# Side-chain substitutions in a minibinder against a clostridial GNAT family N-acetyltransferase

The target is a GNAT family N-acetyltransferase from Clostridia.

Target sequence: MKGHELLEKLLQSYQAAFDITRPYDVEGDRYEAYAAFNVTSAKYVLVKKAELWRADCFEHTFFSCIDRLKAEDIQRFRGHIVSFIEPELVRNGEACTCENHMYTYITAVFISERGLTKEAEKAVRDFKFFKNYRLGLRGYAEARVLVFDMENRRVSGNRAARELVKGYEKVF

Starting binder sequence: GFSREQREAFRDAIKAMIEELRRNPKRKIIDPDSPNWQNVAAHLREFDDDAELLILAFRRATRKTAIRMFELLLAAVEAALQ

In silico complex, binder last:
């Protein structure tokens, strides 16, 4: 199965709950697709329309098809988080996240036709981005890296992606 | 709408789920096969047509954040019972 065929299957599974944009460019670099998830609050709890319960949860997932994944691809994703994704998509240009923000996951999904360099394997395994907002009162943002190695039929990722990796190992 | 009995059952389901999460610190996320979780999800579906997005958000939260989300939900349900 070619990498772009996997991408189409993944996006089909995402579209029920995620808004998909393709392609998606970040600072002149192209991702094949971007999937955005948000849930903004239960409007009220069950009995009184005027009582508000709010919990805002977000995911931003960036899909990239690459011939062979290199450490520089991972470093580029980190650059995108620091310069654009976190300040503009997570904080919407503000100094902090919105009042009812619970979490944001920022995920890169790399679909690599011919595996990873040794340096890329280390960069993926060691990848870490975590930002806490107002001592946790406004939640956190955490980055996950997920890699599909098409040649070797392997799924890998950083520590934060562990549950995603486990899920896909069962069906990849 | 909803009876007081239905709201009390939902309150109790949320409390049970919070207790399970606190009791199991080694789990990073909600156990999807947990009877307590399945009971909470059933109540959410009874009360909101859009419950599936909220169910997904709980399922993807860390244990610590899920507890915070359930505590906010519990407070809202308890306020509605007064």
């Amino acid at each position: 199965m070619k990498g772009h065929e996997l991408l189409e299957k993944l996006l089909q599974s995402y579209q029920a709950a995620f808004d998909i944009t393709r392609p998606y460019d970040v600072e002149g670099d192209r991702y094949e697709a971007y999937a955005a998830f948000n849930v903004t609050s239960a409007k009220y709890v069950l009995v009184k329309k005027a009582e508000l319960w709010r919990a805002d949860c977000f995911e931003h997932t960036f899909f990239s098809c690459i011939d062979r994944l290199k450490a520089e691809d991972i470093q580029r994703f980190r650059g995108h988080i620091v310069s654009f994704i976190e300040p503009e998509l997570v904080r919407n240009g503000e100094a902090c996240t919105c009042e009812n923000h619970m979490y944001t996951y920022i995920t890169a999904v790399f679909i690599s036709e011919r595996g990873l360099t040794k340096e890329a394997e280390k960069a993926v395994r060691d990848f870490k981005f975590f930002k806490n907002y107002r001592l946790g009162l406004r939640g956190y943002a955490e980055a996950r890296v997920l890699v599909f190695d098409m040649e070797n039929r392997r799924v890998s990722g950083n520590r934060a992606a562990r549950e995603l990796v486990k899920g896909y190992e069962k069906v990849f | 709408g909803f009876s007081r009995e239905q709201r009390e059952a939902f309150r109790d389901a949320i409390k049970a789920m919070i207790e399970e999460l606190r009791r199991n610190p080694k789990r990073k996320i909600i156990d999807p096969d947990s009877p307590n979780w399945q009971n909470v999800a059933a109540h959410l579906r009874e009360f909101d047509d859009d419950a599936e997005l909220l169910i997904l958000a709980f399922r993807r939260a860390t244990r610590k954040t899920a507890i915070r989300m359930f505590e906010l939900l519990l407070a809202a349900v308890e306020a509605a019972l007064q």

All structures and binding outcomes here are predictions from modelled interfaces, not measurements.

## R60E

The first candidate carries R60E in binder helix 3 and is expected to reduce affinity sharply. In the starting binder, R60 forms a salt bridge with target E59 and a backbone hydrogen bond to target Y105, despite lying near the target's positive R144.

The glutamate variant has no reliable modelled pose, but a negative charge facing E59 plausibly turns attraction into repulsion. The starting binder remains the parent sequence, the best design so far and the basis for the next candidate.

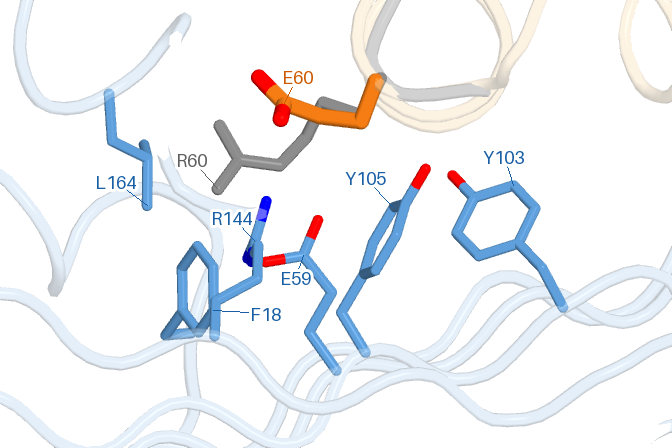
R60E is laid onto the parent's pose, with the old side chain gray, the new one orange and target residues, including E59, Y105 and R144, blue. In every panel, a dashed line is a polar contact in that particular model; the description keeps to bonds found in a majority of the models.

## A57V

A57V, also in helix 3, is expected to hurt. The binder's alanine nestles against target F37, V39 and C57 while its backbone hydrogen bonds to target Y103. The valine variant cannot be placed with confidence. Its branched side chain may be too bulky for such a close approach, so A57 stays.

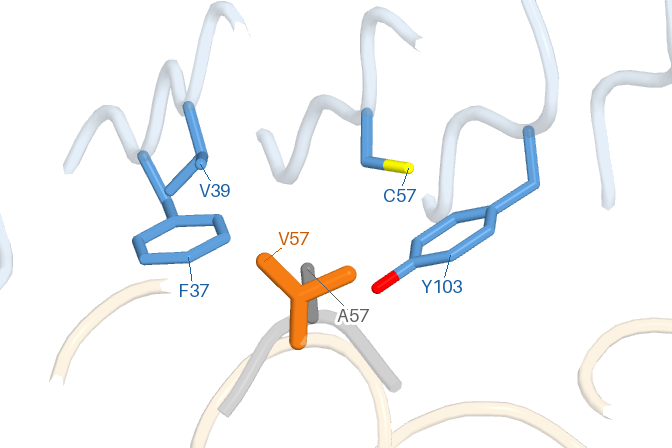
A57V is shown among target F37, V39, C57 and Y103.

## L53F

Lower affinity is expected from L53F, one helical turn earlier. Binder L53 rests against target A17, whereas the candidate's binding geometry is uncertain. A rigid aromatic ring may fit here less easily than leucine, though no modelled contacts confirm this. The substitution is dropped.

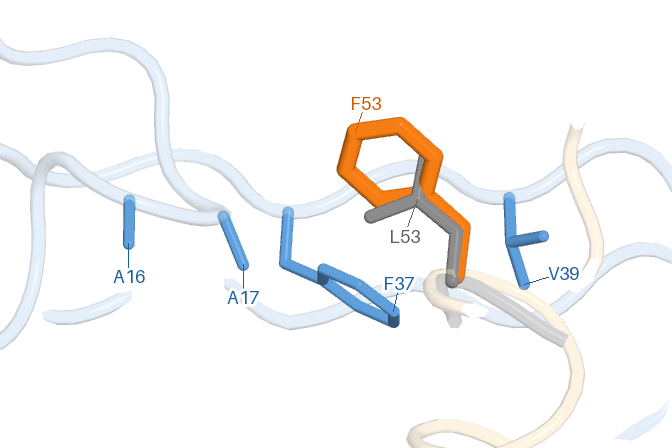
L53F appears beside target A16, A17, F37 and V39.

## T62R

T62R, in the loop between binder helices 3 and 4, is expected to enhance affinity. Threonine only grazes target Y105 and Y140. Arginine lies against target F130 and Y140, makes a backbone hydrogen bond to Y140 and forms a salt bridge with target E142.

Arginine seems to suit this patch because its long stem can cover aromatic surface while its charged tip reaches an acid. This candidate becomes the parent sequence.

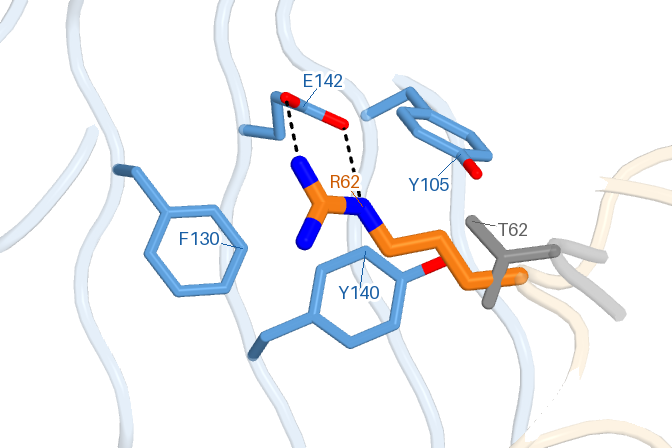
T62R is shown with target Y105, F130, Y140 and E142.

## T65G

In helix 4, T65G is expected to hurt badly. Binder T65 contacts target M102 and Y140 in the parent sequence, and no dependable pose emerges with glycine. Removing the side chain probably gives up that packing, and glycine's flexibility may also loosen the helix. T65 is retained.

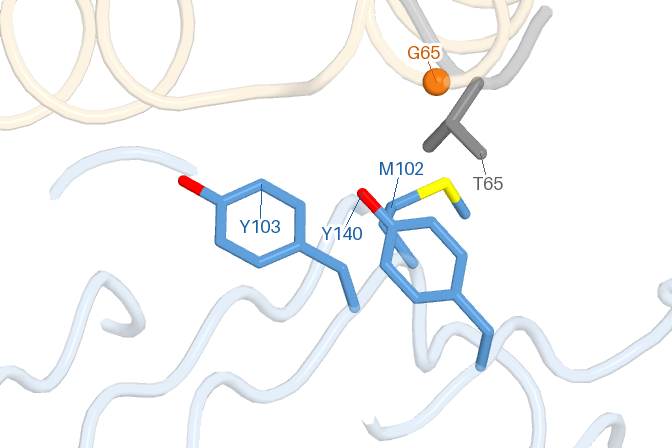
T65G is drawn next to target M102, Y103 and Y140.

## A57P and R62S

This candidate combines A57P in helix 3 with R62S in the following loop, and is expected to reduce affinity greatly. In the parent sequence, binder A57 touches target C57 and hydrogen bonds to Y103, while binder R62 engages target F130, Y140 and E142.

The new complex is too uncertain to interpret. Proline could distort the helix, and serine cannot replace arginine's reach or charge, but their effects cannot be separated. Neither is kept.

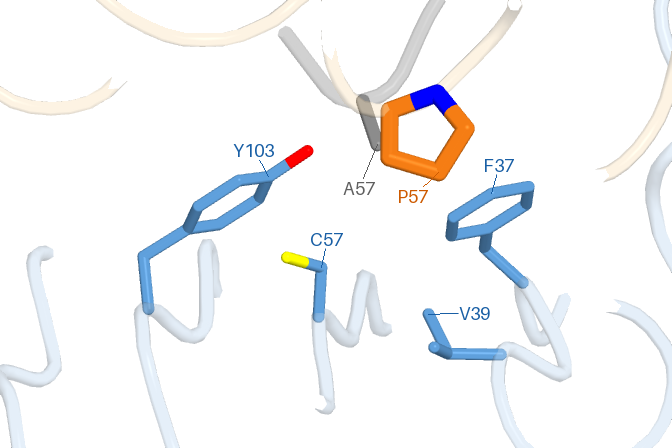
A57P is shown against target F37, V39, C57 and Y103.

## L53I and A76F

Pairing L53I in helix 3 with A76F in helix 4 is expected to hurt. Binder position 53 shifts from target A17 to F37 and V39. At binder position 76, alanine touches only target W53, whereas phenylalanine also reaches L46, E51 and L52.

The contacts do not explain the decline, and either substitution could be responsible. Touching more of the target does not guarantee a better prediction. The parent sequence stands.

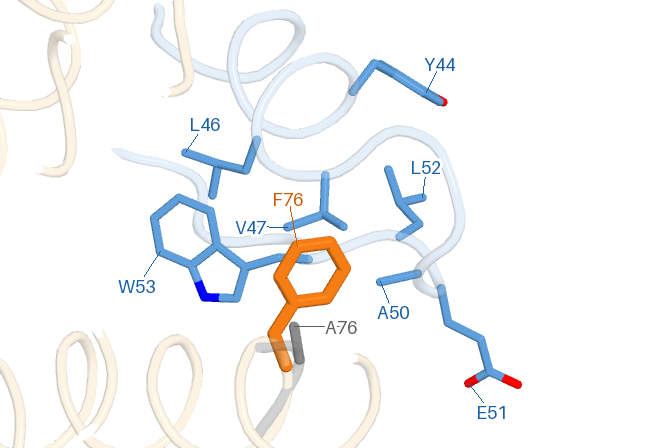
A76F appears with nearby target residues, including L46, E51, L52 and W53.

## N39Q and L72K

Together, N39Q in helix 2 and L72K in helix 4 are expected to leave affinity about the same. Binder position 39 makes no lasting target contact with either side chain. Binder L72 leans on target W53, and lysine preserves that contact while also touching target M102.

Lysine's hydrocarbon stem may stand in for leucine here. The pair is not carried forward.

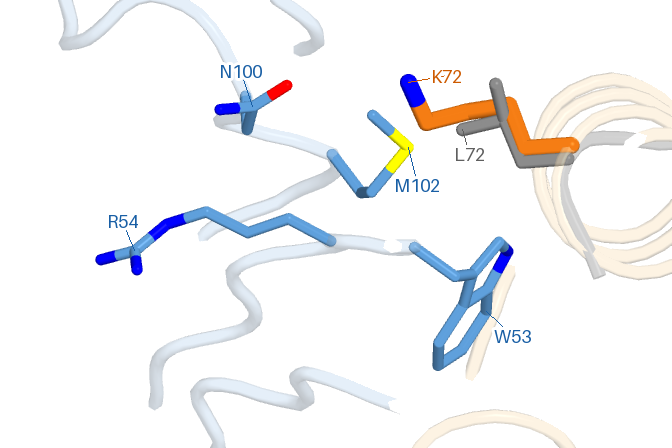
L72K is shown near target W53, R54, N100 and M102.

## K28R

The loop substitution K28R is expected to help. Binder K28 sits close to target R159 and R162, which share its positive charge. Arginine remains near R162, but now rests against it and forms a salt bridge with target E163.

Since the charge is unchanged, the benefit probably comes from geometry, with the longer, broader side chain reaching an acid that lysine misses. K28R joins T62R in the parent sequence.

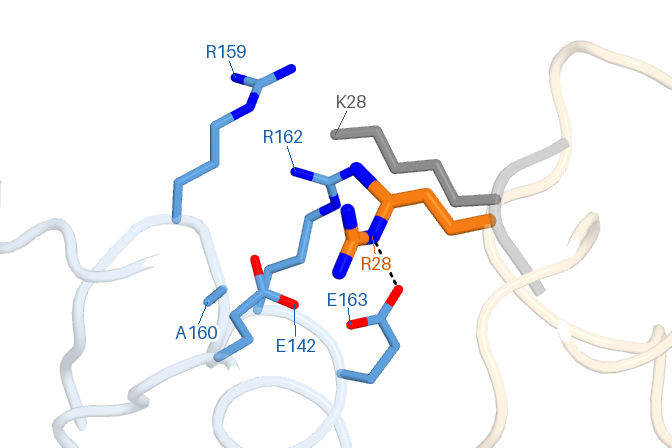
K28R is drawn with target E142, R159, R162 and E163.

## L44Y

A large loss of affinity is expected from L44Y in helix 2. Binder L44 has no persistent contact with the target, and tyrosine merely brushes target W53, so the contacts do not account for the result. One possibility is that the larger, more polar ring disturbs the binder's own packing. L44 stays.

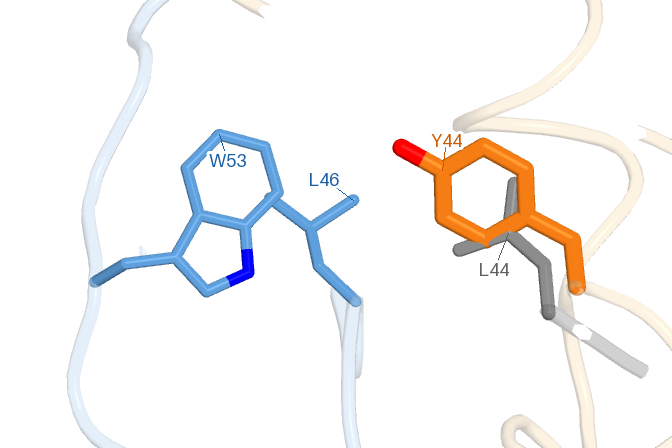
L44Y is shown with target L46 and W53.

## R62N

Back in the loop after helix 3, R62N is expected to reduce affinity. Asparagine keeps the packing and backbone hydrogen bond with target Y140, but loses arginine's contact with target F130 and its salt bridge to E142.

As with the original threonine, a short neutral residue appears unable to span the whole patch. The parent sequence keeps R62.

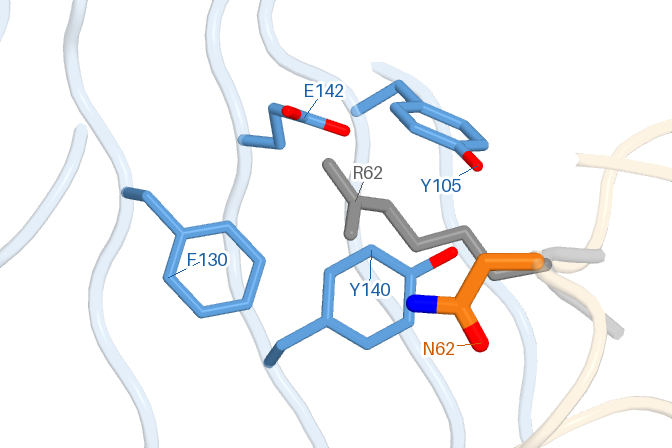
R62N appears among target Y105, F130, Y140 and E142.

## D48V and L53R

D48V, in the loop before helix 3, and L53R, within that helix, are jointly expected to enhance affinity. Binder position 48 exchanges a contact with target L46 for one with Y44. Binder R53 keeps leucine's contact with target A17, adds F37 and hydrogen bonds to the target backbone at A17 and N38. Elsewhere, binder L72 shifts from target M102 to W53, and binder R60 loses its packing against target E59 but keeps the salt bridge.

Valine plausibly suits the hydrophobic target loop, while arginine can donate hydrogen bonds to backbone carbonyls that leucine cannot use. Neither is tested alone, so the credit belongs to the pair, and both enter the parent sequence.

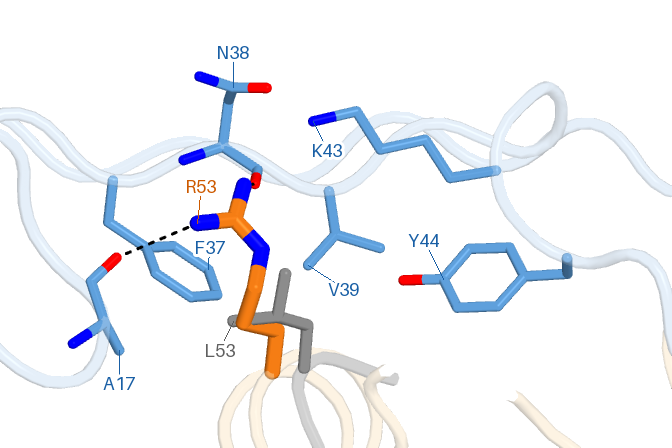
L53R is shown with target residues including A17, F37, N38 and Y44.

## A61R

A61R, in the loop just past helix 3, is expected to hurt severely. Binder A61 sits against target Y103, and the arginine candidate yields no trustworthy bound arrangement. A site that accommodates a methyl group may lack room for a long, charged side chain. The candidate is set aside.

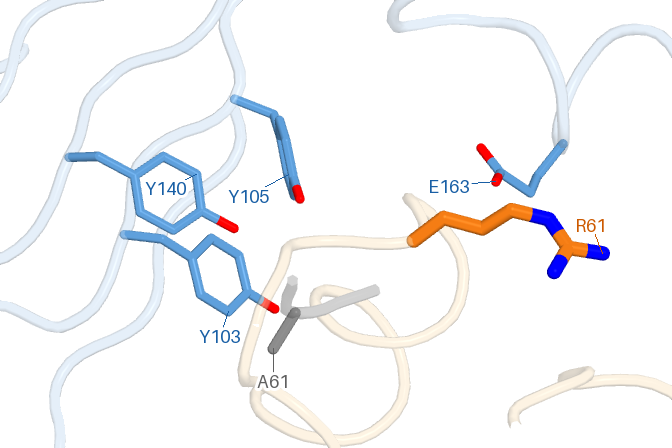
A61R is overlaid on the parent's pose beside target Y103, Y105, Y140 and E163.

## D49V

Little change in affinity is expected from D49V, in the loop before helix 3. Aspartate skims target K43, Y44 and V45, and valine makes similarly faint contact with K43 and V45. Binder R68 also loses its contact with target M102. Position 49 seems too peripheral for this exchange to matter, and D49 stays.

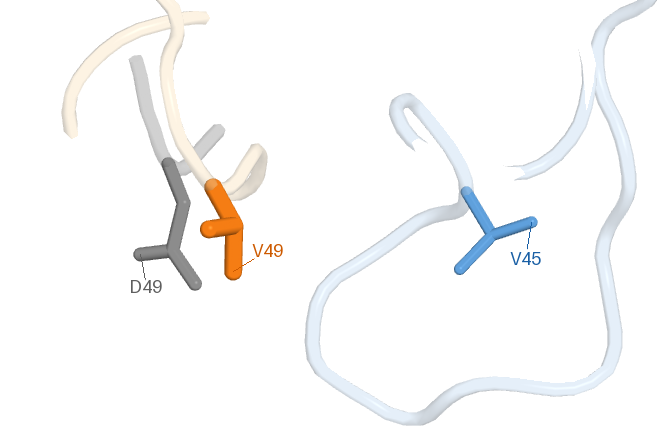
D49V is drawn beside target V45.

## M69F

In helix 4, M69F is expected to reduce affinity substantially. Binder M69 fits against target C57 and M102. Phenylalanine keeps M102, leaves C57 and meets target W53 and A55, with a backbone hydrogen bond to W53.

Although binder R60 regains packing against target E59, binder A57 loses target F37, and binder R68 loses its hydrogen bond to the backbone of target G136. The rigid ring may shift the surrounding interface where flexible methionine adapts to it. M69 is retained.

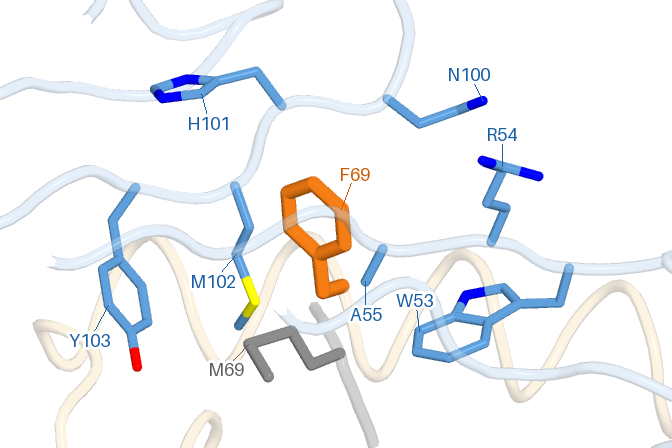
M69F appears among target residues including W53, A55 and M102.

## R53N and L72P

The candidate with R53N in helix 3 and L72P in helix 4 is expected to hurt considerably. Binder N53 still touches target F37, but loses arginine's packing against A17 and its hydrogen bonds to the target backbone. Binder P72 retains only a trace of leucine's contact with target W53. Meanwhile, binder R7 gains a hydrogen bond to the backbone of target L46, and binder R68 loses contact with target M102.

Both the shorter reach at 53 and a proline within a helix could contribute, in unknown shares. Neither is adopted.

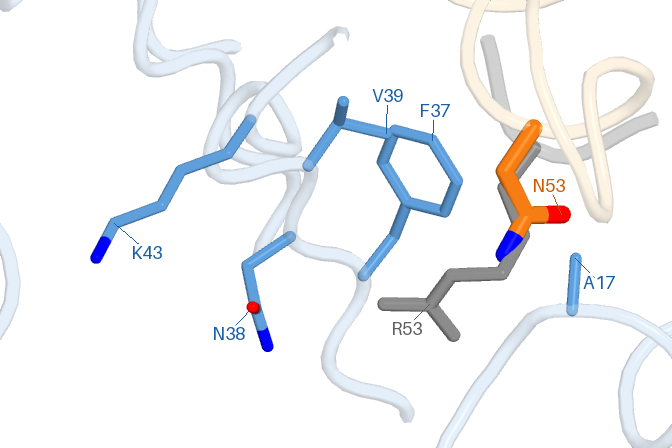
R53N is shown near target A17, F37, N38, V39 and K43.

## A61I

A steep drop in affinity is expected with the loop substitution A61I. Isoleucine touches target Y103, as alanine does, but binder A57 now rests against Y103 without its backbone hydrogen bond. Added packing of binder R60 with target E59 and binder R68 with target L137 does not compensate.

Taken with A61R, this suggests that bulk at position 61, charged or hydrophobic, upsets the fit around Y103. A61 stays.

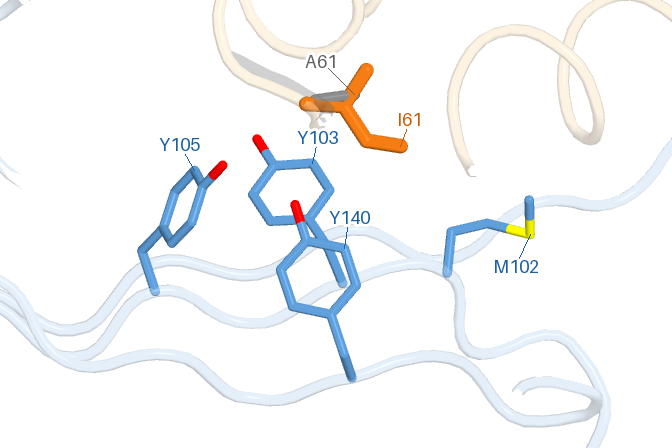
A61I is drawn with target M102, Y103, Y105 and Y140.

## R28F

R28F is expected to hurt. In the current parent sequence, this binder loop arginine forms salt bridges with target E142 and E163. Phenylalanine loses them and only glances off target R162, although binder R60 recovers its packing against target E59. A neutral ring presumably offers these acids little, so R28 is kept.

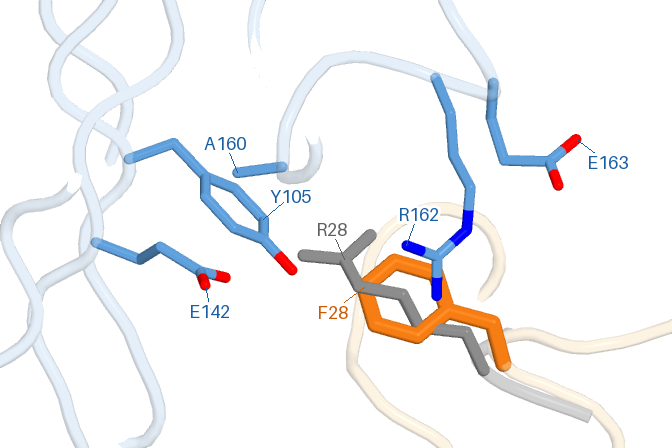
R28F appears with target residues including E142, R162 and E163.

## K28R, D48V, L53R and T62R together

The best design overall is the candidate that adds D48V and L53R to T62R and K28R. Its interface is modelled with confidence, and it is expected to bind far better than the starting binder.

Final binder sequence: GFSREQREAFRDAIKAMIEELRRNPKRRIIDPDSPNWQNVAAHLREFVDDAERLILAFRRARRKTAIRMFELLLAAVEAALQ

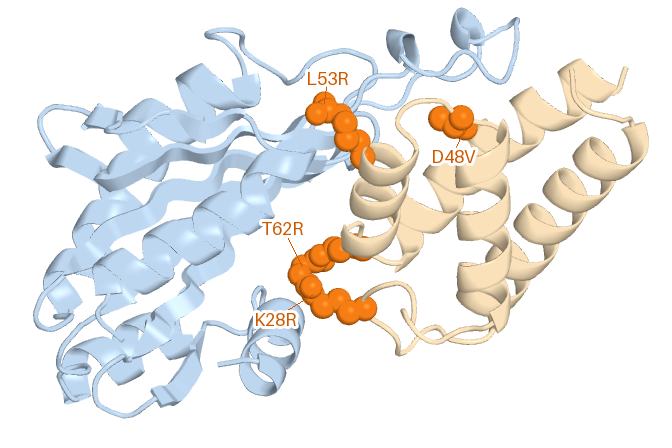
The final complex shows the target in pale blue and the binder in pale orange, with side chains that differ from the start as orange spheres.

## What this target wants from a binder

The predictions favor a closely fitted hydrophobic interface supported by arginines. Binder R60 pairs with target E59, binder R62 covers target F130 and Y140 while reaching E142, and binder R28 bridges to target E142 and E163. Binder R53, which hydrogen bonds to the target backbone, is favored together with binder V48 against target Y44.

Around target Y103, the models prefer alanine at binder positions 57 and 61. Beside target M102, they prefer threonine to glycine at 65 and methionine to phenylalanine at 69. Binder L54, F58, L72 and L73 supply nonpolar surface around target W53, though of these only L72 is varied.

The predictions argue against reversing the charge at 60, enlarging 57 or 61, giving up arginine at 28 or 62, and placing aromatic rings at 44, 53 or 69. Proline in the contacting helices also looks unfavorable, although that evidence comes only from paired substitutions.